The target is a bacterial EndoU nuclease domain-containing protein.

Target sequence: MKADYTKKGKPTGGHTLLYGDVRIVPGTESVPDVAGVYKATIQVPDPANPGQWITKTSNNSTNTMFPKEWDEIRVKTEVDAAWNDPNKIVQGDKWISVTPSGVKVEGWISPRTTVYPVYQSPKKP

Starting nanobody, numbered sequentially along the chain: QVQLVESGGGSVQAGGSLRLSCAASGNTLRIGLLGWFRQAPGKEREGVAALDSFFDKIYYADSVKGRFTVSLDNAKNTVYLQMNSLKPEDTALYYCAAGEWRGLTPGLDASNYDYWGQGTQVTVSA

Structure prediction before any mutation:
Amino acid sequence: MKADYTKKGKPTGGHTLLYGDVRIVPGTESVPDVAGVYKATIQVPDPANPGQWITKTSNNSTNTMFPKEWDEIRVKTEVDAAWNDPNKIVQGDKWISVTPSGVKVEGWISPRTTVYPVYQSPKKP
Amino acid sequence: QVQLVESGGGSVQAGGSLRLSCAASGNTLRIGLLGWFRQAPGKEREGVAALDSFFDKIYYADSVKGRFTVSLDNAKNTVYLQMNSLKPEDTALYYCAAGEWRGLTPGLDASNYDYWGQGTQVTVSA
Repeated sequence: MKADYTKKGKPTGGHTLLYGDVRIVPGTESVPDVAGVYKATIQVPDPANPGQWITKTSNNSTNTMFPKEWDEIRVKTEVDAAWNDPNKIVQGDKWISVTPSGVKVEGWISPRTTVYPVYQSPKKP
Repeated sequence: QVQLVESGGGSVQAGGSLRLSCAASGNTLRIGLLGWFRQAPGKEREGVAALDSFFDKIYYADSVKGRFTVSLDNAKNTVYLQMNSLKPEDTALYYCAAGEWRGLTPGLDASNYDYWGQGTQVTVSA
């Protein structure tokens, strides 16, 4: 959820603004989907250069974000419910579920449990 | 609770086209499957076309592939079935159905659907 890094120092995570370690590149925000999830290009602190920020370029420089109005308690409560949903899908080390408010989430189980929201693009007829 | 209302049914000559609509209302945020089923007199209900929004997957019965197209307008909570090159064998009562997310499930299996519309009649004359 918060920003994290690979062993080579590349940014991962950063799916909420709540921890102060994520900022949005201006002009990159998508419209929210029906559940409030949005996409943006984000920057995270550079672990090699304190006080500097680096752009997350994974996934074509596109990062999914939990709804902006969700506070820390809401994020944790919704994610915990999704993880404990009896219909959660587990395929190898990947898990997929849906939160009580309809946010689709997925993540990895190993080596540790991770989670990120899935953006649902508008469908056209 | 989710409510589904079909529209767009009617009578058409073979080779014609119809577009069915299904408006969904209520608590739709946990809906993952949206599908169209049909039942002809004396036959069992069969899946026609479905859309799994969680896996971005679309299902068609073999009998309608290349002729029918299912689509979704998320902003209007409306699923459509565009039916082209209609045949007399397509005559049936068509139902819209919605399923709450329950993991990876077959989209043409009626048992994966929780909510059903009242149906709209499609009649294709020779």

All structures and binding effects are computational predictions, not experimental measurements.

## Round 1: F54N

The F54N variant is predicted to bind the target worse than the starting design. The swap replaces an aromatic ring in the binder's CDR2 with a small polar amide. Neither version has a reliable pose, so contacts cannot explain the loss. The start remains the parent sequence, the best design so far.

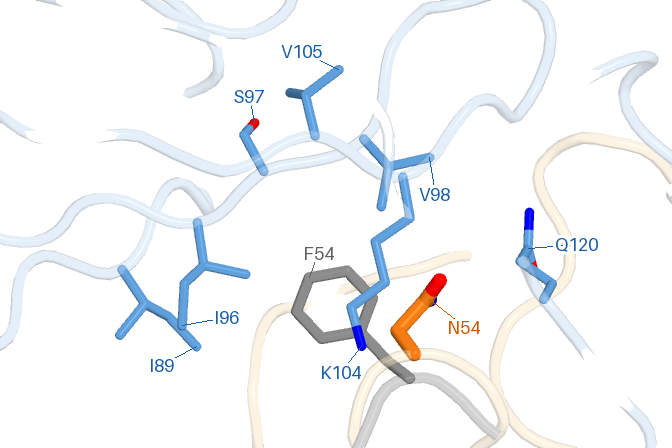
F54N near target Ile96, Val98 and Lys104, with the old side chain gray, the new one orange and target residues blue. Throughout, dashed lines are the polar contacts of just the one model drawn; the text goes by what most predictions agree on, which may be fewer bonds.

## Round 2: W101F

Per the model, W101F probably lowers affinity for the target. This CDR3 position stays aromatic but loses ring area and a hydrogen-bond donor. Its partners are uncertain in both versions, and the swap is dropped.

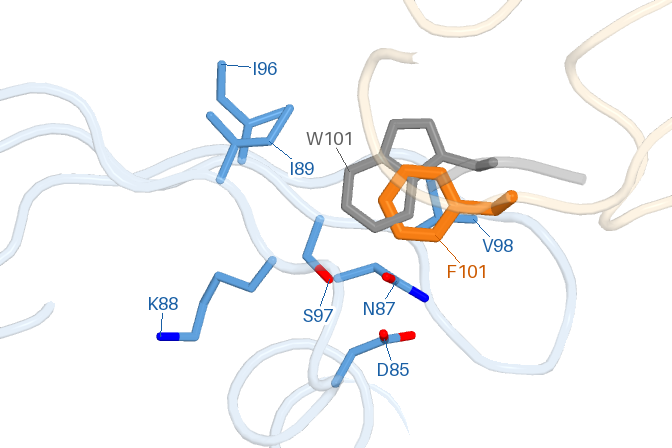
W101F near target Asn87, Ile89, Ser97 and Val98.

## Round 3: S53W and R102S

S53W and R102S are expected to leave the nanobody binding less tightly. CDR2 gains a bulky ring while CDR3 loses a positive charge. Without a dependable pose, the cause is unclear, and neither swap is kept.

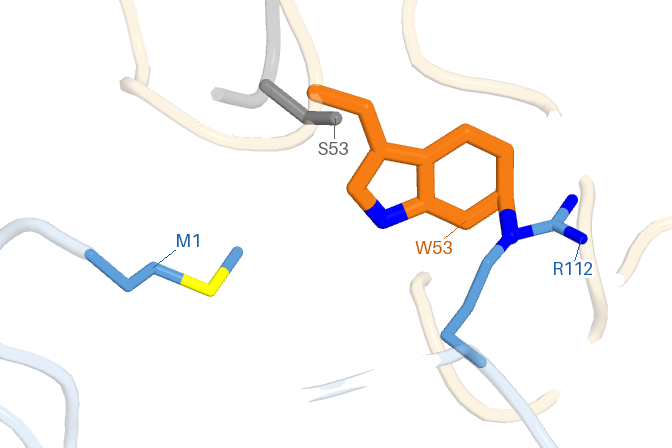
S53W near target Met1 and Arg112, with the old binder laid onto the new pose.

## Round 4: L29D and F55W

The predicted effect of L29D with F55W is weaker binding. A hydrophobic CDR1 residue becomes acidic, and a CDR2 ring grows larger. Either could be responsible, as the binder's placement is unresolved. The parent sequence stands.

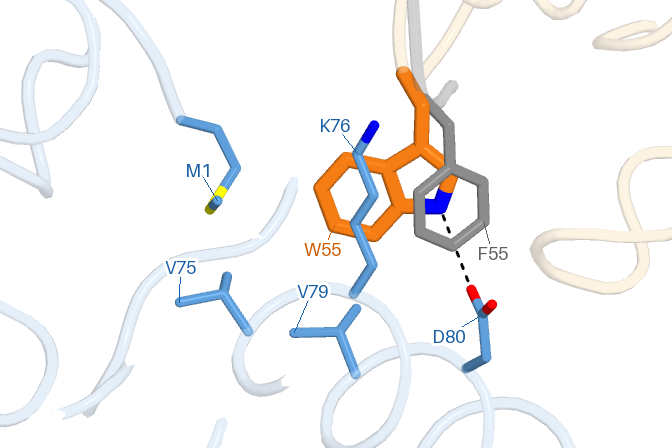
F55W near target Val75, Lys76 and Val79, with the old binder laid onto the new pose.

## Round 5: F54E and W101T

The variant with F54E and W101T is predicted to bind worse and is discarded. Aromatic residues in CDR2 and CDR3 give way to an acid and a small alcohol. Together with rounds 1 and 2, this suggests that the original rings are useful, although no trustworthy contacts show why.

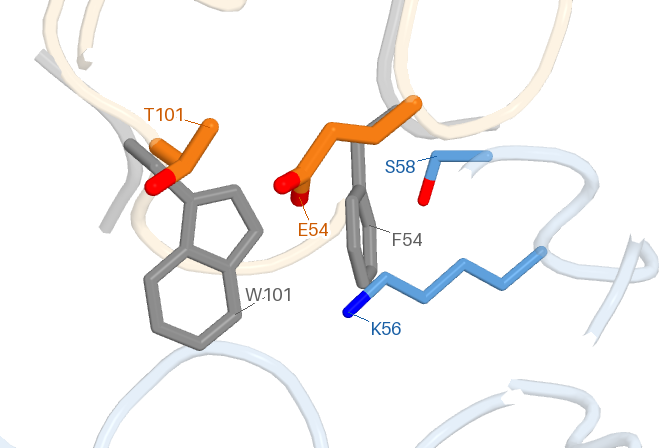
F54E and W101T with target Lys56 and Ser58, the old binder laid onto the new pose.

## Round 6: G99E and N112T

According to the model, G99E with N112T probably reduces affinity. Within CDR3, a flexible glycine becomes a charged residue and an amide becomes a branched alcohol. The binding geometry is too uncertain to explain the result, and both swaps are dropped.

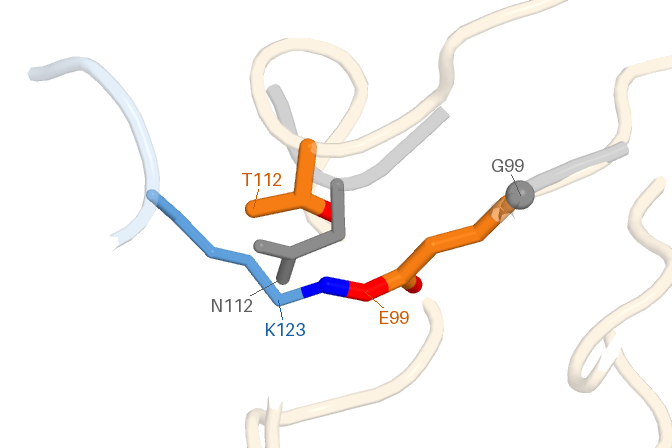
G99E and N112T with target Lys123, the old binder laid onto the new pose.

## Round 7: D56N and R102G

D56N and R102G are expected to leave the binder holding the target less tightly. They remove a negative charge from CDR2 and a positive one from CDR3. No partner can be assigned to either charge with confidence, and the parent sequence is unchanged.

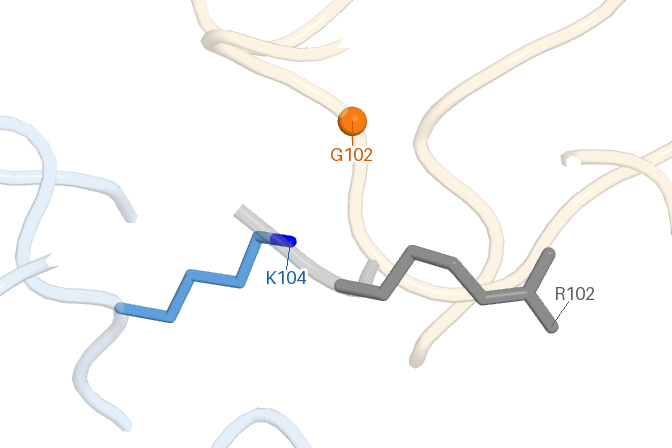
R102G near target Lys104, with the old binder laid onto the new pose.

## Round 8: L29V

The likely effect of L29V, as computed, is that binding gets weaker. Valine keeps this CDR1 position hydrophobic but is shorter. Leucine's reach may matter, which would also fit round 4, though no settled pose supports the inference. Leucine stays.

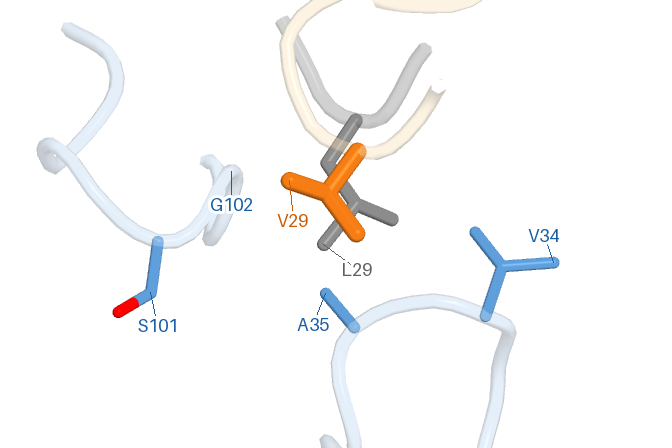
L29V near target Val34, Ala35, Ser101 and Gly102.

## Round 9: L104F

The L104F variant is predicted to bind the target better. The binder now adopts a well-defined pose, with its CDR3 Phe104 resting against Ile89 on a target strand. The broad ring plausibly offers this hydrophobic side chain more surface than leucine does, although leucine's own contacts are unknown. The variant becomes the parent sequence.

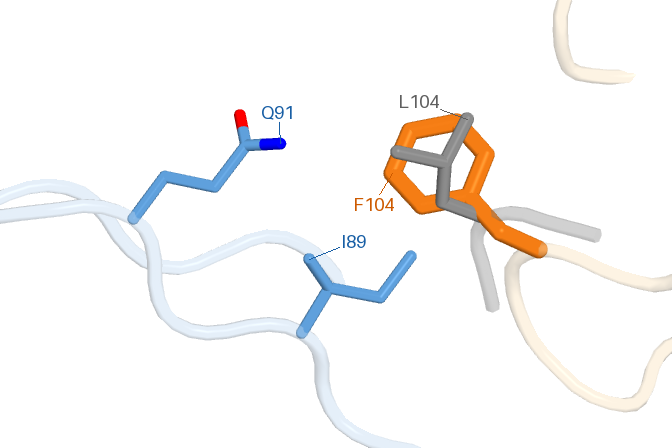
L104F near target Ile89 and Gln91.

## Round 10: W101M and G103E

Per the model, W101M with G103E probably lowers affinity sharply. In the parent sequence, binder Trp101 lies against target Asn87, Ser97 and Val98, while binder Gly103 grazes target Asn87 and Ile89. The variant has no reliable pose. Methionine may cover less of this surface, or glutamate may crowd it, but the two CDR3 swaps cannot be separated. Neither is kept.

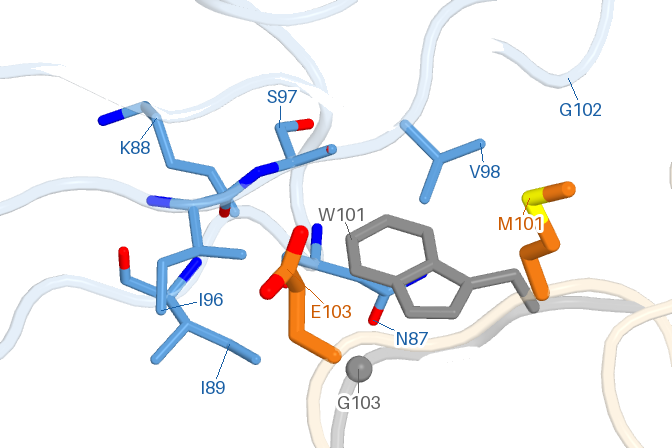
W101M and G103E near target Asn87, Ile89, Ser97 and Val98, with the variant laid onto the earlier pose.

## Round 11: S53Y and F104K

S53Y and F104K are expected to leave the nanobody binding more tightly. In CDR2, Ser53 only brushes target Gln120 and Lys123, whereas Tyr53 packs against Gln120 and makes a backbone hydrogen bond to it. In CDR3, the new lysine retains only a trace of phenylalanine's contact with target Ile89.

Elsewhere, binder Leu29 gains contact with target Val34, and binder Asn74 loses contact with target Lys123. Tyrosine's added surface may outweigh the lost packing, but neither swap is tested alone. Both enter the parent sequence.

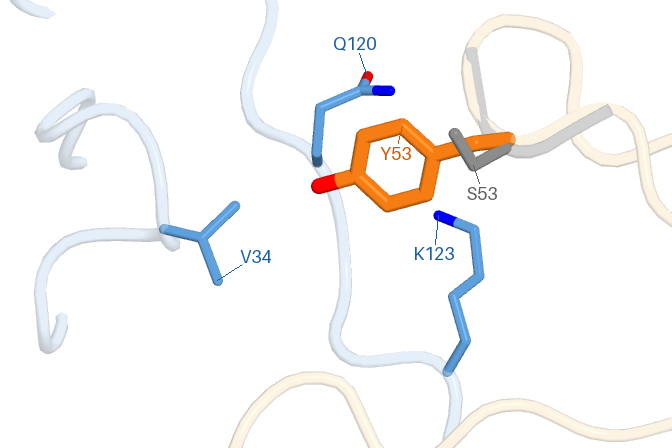
S53Y near target Val34, Gln120 and Lys123.

## Round 12: F55M

The predicted effect of F55M is much stronger binding. At this CDR2 position, phenylalanine and methionine both sit against target Ile89 and Ile96, so the local contacts do not explain the gain.

The differences appear nearby. Binder Leu51 and Tyr53 now pack against target Lys124, and the backbone hydrogen bond of Tyr53 moves from target Gln120 to Lys124. Slim, flexible methionine may let the loop settle while still covering both isoleucines, a reading compatible with the bulkier tryptophan in round 4. F55M is carried forward.

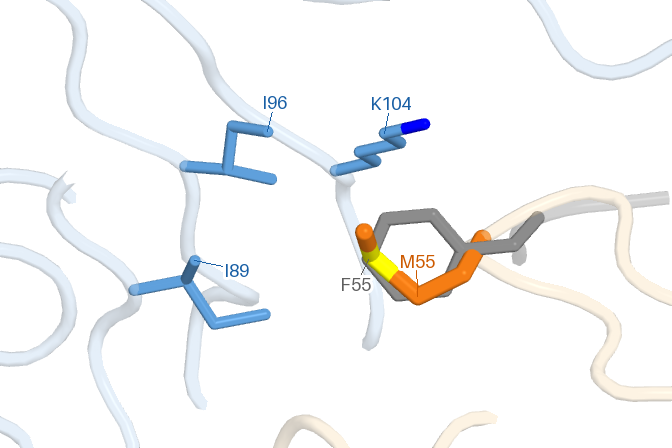
F55M near target Ile89, Ile96 and Lys104.

## Round 13: Y53R

The Y53R variant is predicted to bind far worse than the parent sequence. Binder Tyr53 lies against target Gln120 and Lys124, with a backbone hydrogen bond to the latter. With arginine, the pose becomes uncertain. Losing the ring and placing a positive charge beside a target lysine are both plausible causes. Tyrosine stays.

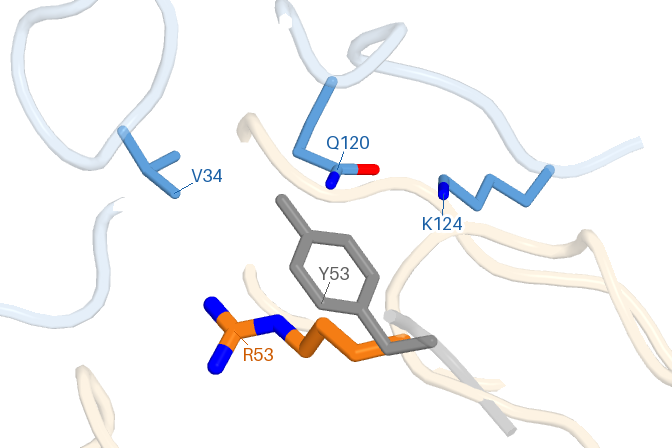
Y53R near target Val34, Gln120 and Lys124, with the variant laid onto the earlier pose.

## Round 14: D56N and R102L

In the model, D56N with R102L probably causes a large drop in affinity. Binder Asp56 in CDR2 forms a salt bridge with target Lys124, while binder Arg102 in CDR3 only skims target Asn87. The variant cannot be placed reliably. Neutral asparagine cannot preserve the charge pair, which may explain the loss. However, as in round 7, both positions change together, so neither can be singled out. Both swaps are dropped.

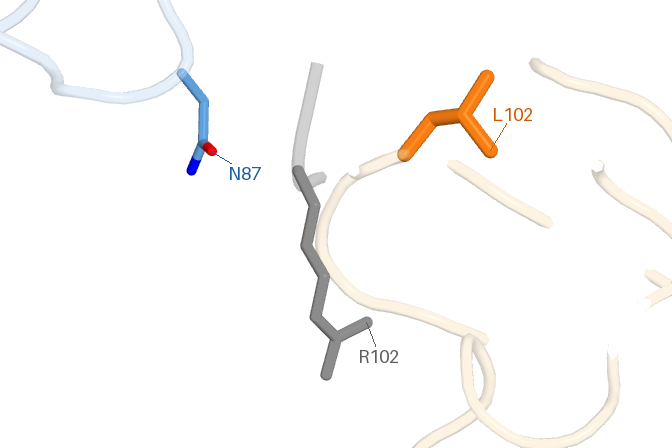
R102L near target Asn87, with the variant laid onto the earlier pose.

## Round 15: R30V

R30V is expected to leave the nanobody binding far less tightly. In the binder's CDR1, Arg30 forms a salt bridge with target Asp85, donates hydrogen bonds to the backbone of target Val98 and Thr99, and leans on target Pro100. Valine lacks the charge, side-chain donors and reach for this role, which probably explains why the variant has no settled pose. Arginine is retained.

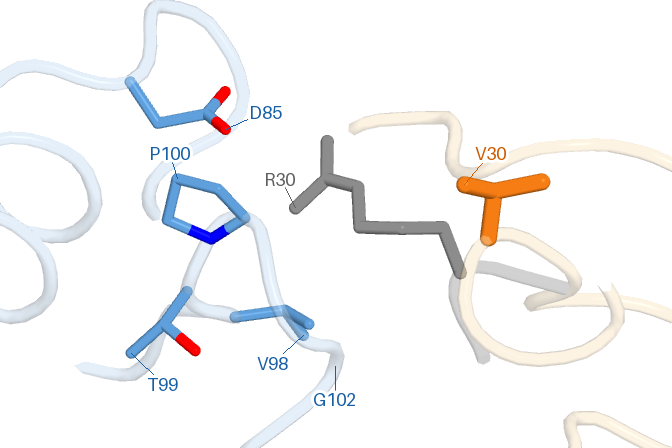
R30V near target Asp85, Val98, Thr99 and Pro100, with the variant laid onto the earlier pose.

## Round 16: F54Y and G103V

The computed effect of F54Y with G103V is much weaker binding. Binder Tyr54 keeps phenylalanine's packing against target Val98 and Lys104 and its backbone hydrogen bond to that lysine. It also adds a hydrogen bond to the backbone of target Gly102. Binder Val103 presses against target Ile89, where glycine only grazes Asn87 and Ile89.

Contacts are lost elsewhere, however: binder Leu29, Met55 and Ile58 separate from target Val34, Ile96 and Pro125, respectively. Added bulk at either site may shift the binder enough to outweigh the local gains. The parent sequence stands.

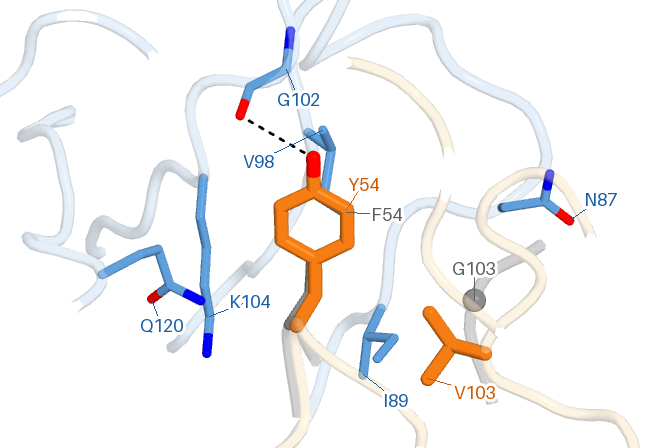
F54Y and G103V near target Ile89, Val98, Gly102 and Lys104.

## Round 17: F54G

The F54G variant is predicted to bind far worse and is discarded. Glycine removes the ring that covers target Val98 and Lys104, and no dependable pose remains. A backbone hydrogen bond is still chemically possible, so lost packing or a looser CDR2 is the likelier cause.

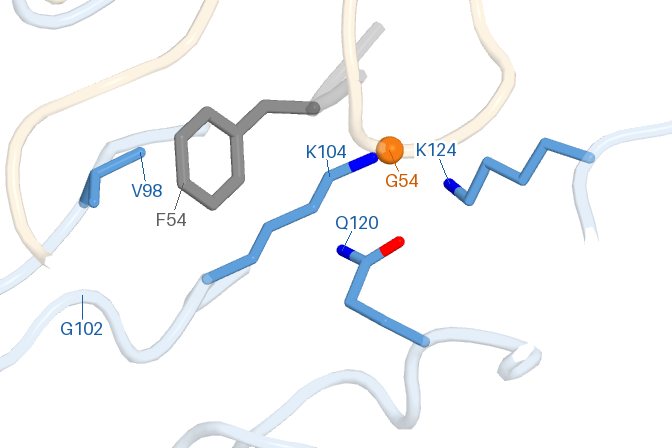
F54G near target Val98, Gly102 and Lys104, with the variant laid onto the earlier pose.

## The best design and what the target favors

The best design comes from round 12 and differs from the start by S53Y, F55M and L104K. It has a confidently modelled interface and is predicted to bind far better than the start.

Final sequence: QVQLVESGGGSVQAGGSLRLSCAASGNTLRIGLLGWFRQAPGKEREGVAALDYFMDKIYYADSVKGRFTVSLDNAKNTVYLQMNSLKPEDTALYYCAAGEWRGKTPGLDASNYDYWGQGTQVTVSA

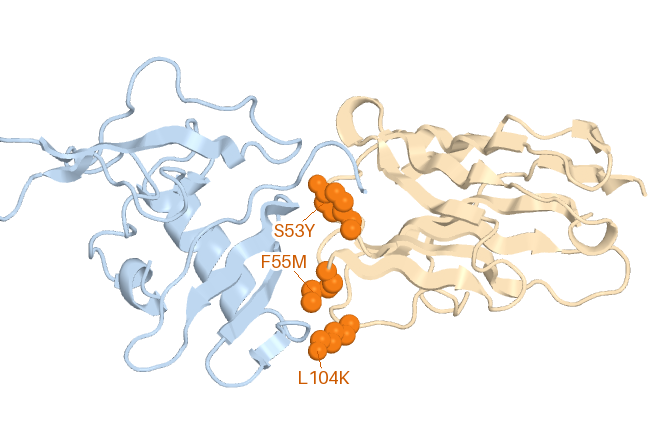
The final complex, with the target pale blue, the binder pale orange and side chains that differ from the start as orange spheres.

The predictions favor hydrophobic cover over the target's strands. Binder Phe54 meets target Val98 and Lys104, binder Met55 meets target Ile89 and Ile96, and binder Trp101 spans target Ile89, Ser97, Val98 and the loop residue Asn87. Flexible methionine is preferred over phenylalanine at binder position 55. Binder position 104 appears more tolerant, since both phenylalanine and lysine can lie against target Ile89.

On the target's loops, the predictions favor complementary charges supported by packing. Binder Arg30 pairs with target Asp85, and binder Leu29 reaches target Val34. Target Lys124 pairs with binder Asp56 and rests against binder Leu51 and the ring of Tyr53. The binder's framework adds backbone hydrogen bonds from Leu72 and Asn74 to target Lys124 and Pro122, respectively.

In the binder, the predictions disfavor shortening Leu29 or Arg30, shrinking the rings at 54 or 101, and placing arginine at 53. On the weaker evidence of paired swaps, they also disfavor neutralizing Asp56, replacing Arg102, and enlarging Phe54 or Gly103, even where the added bulk creates new local contacts.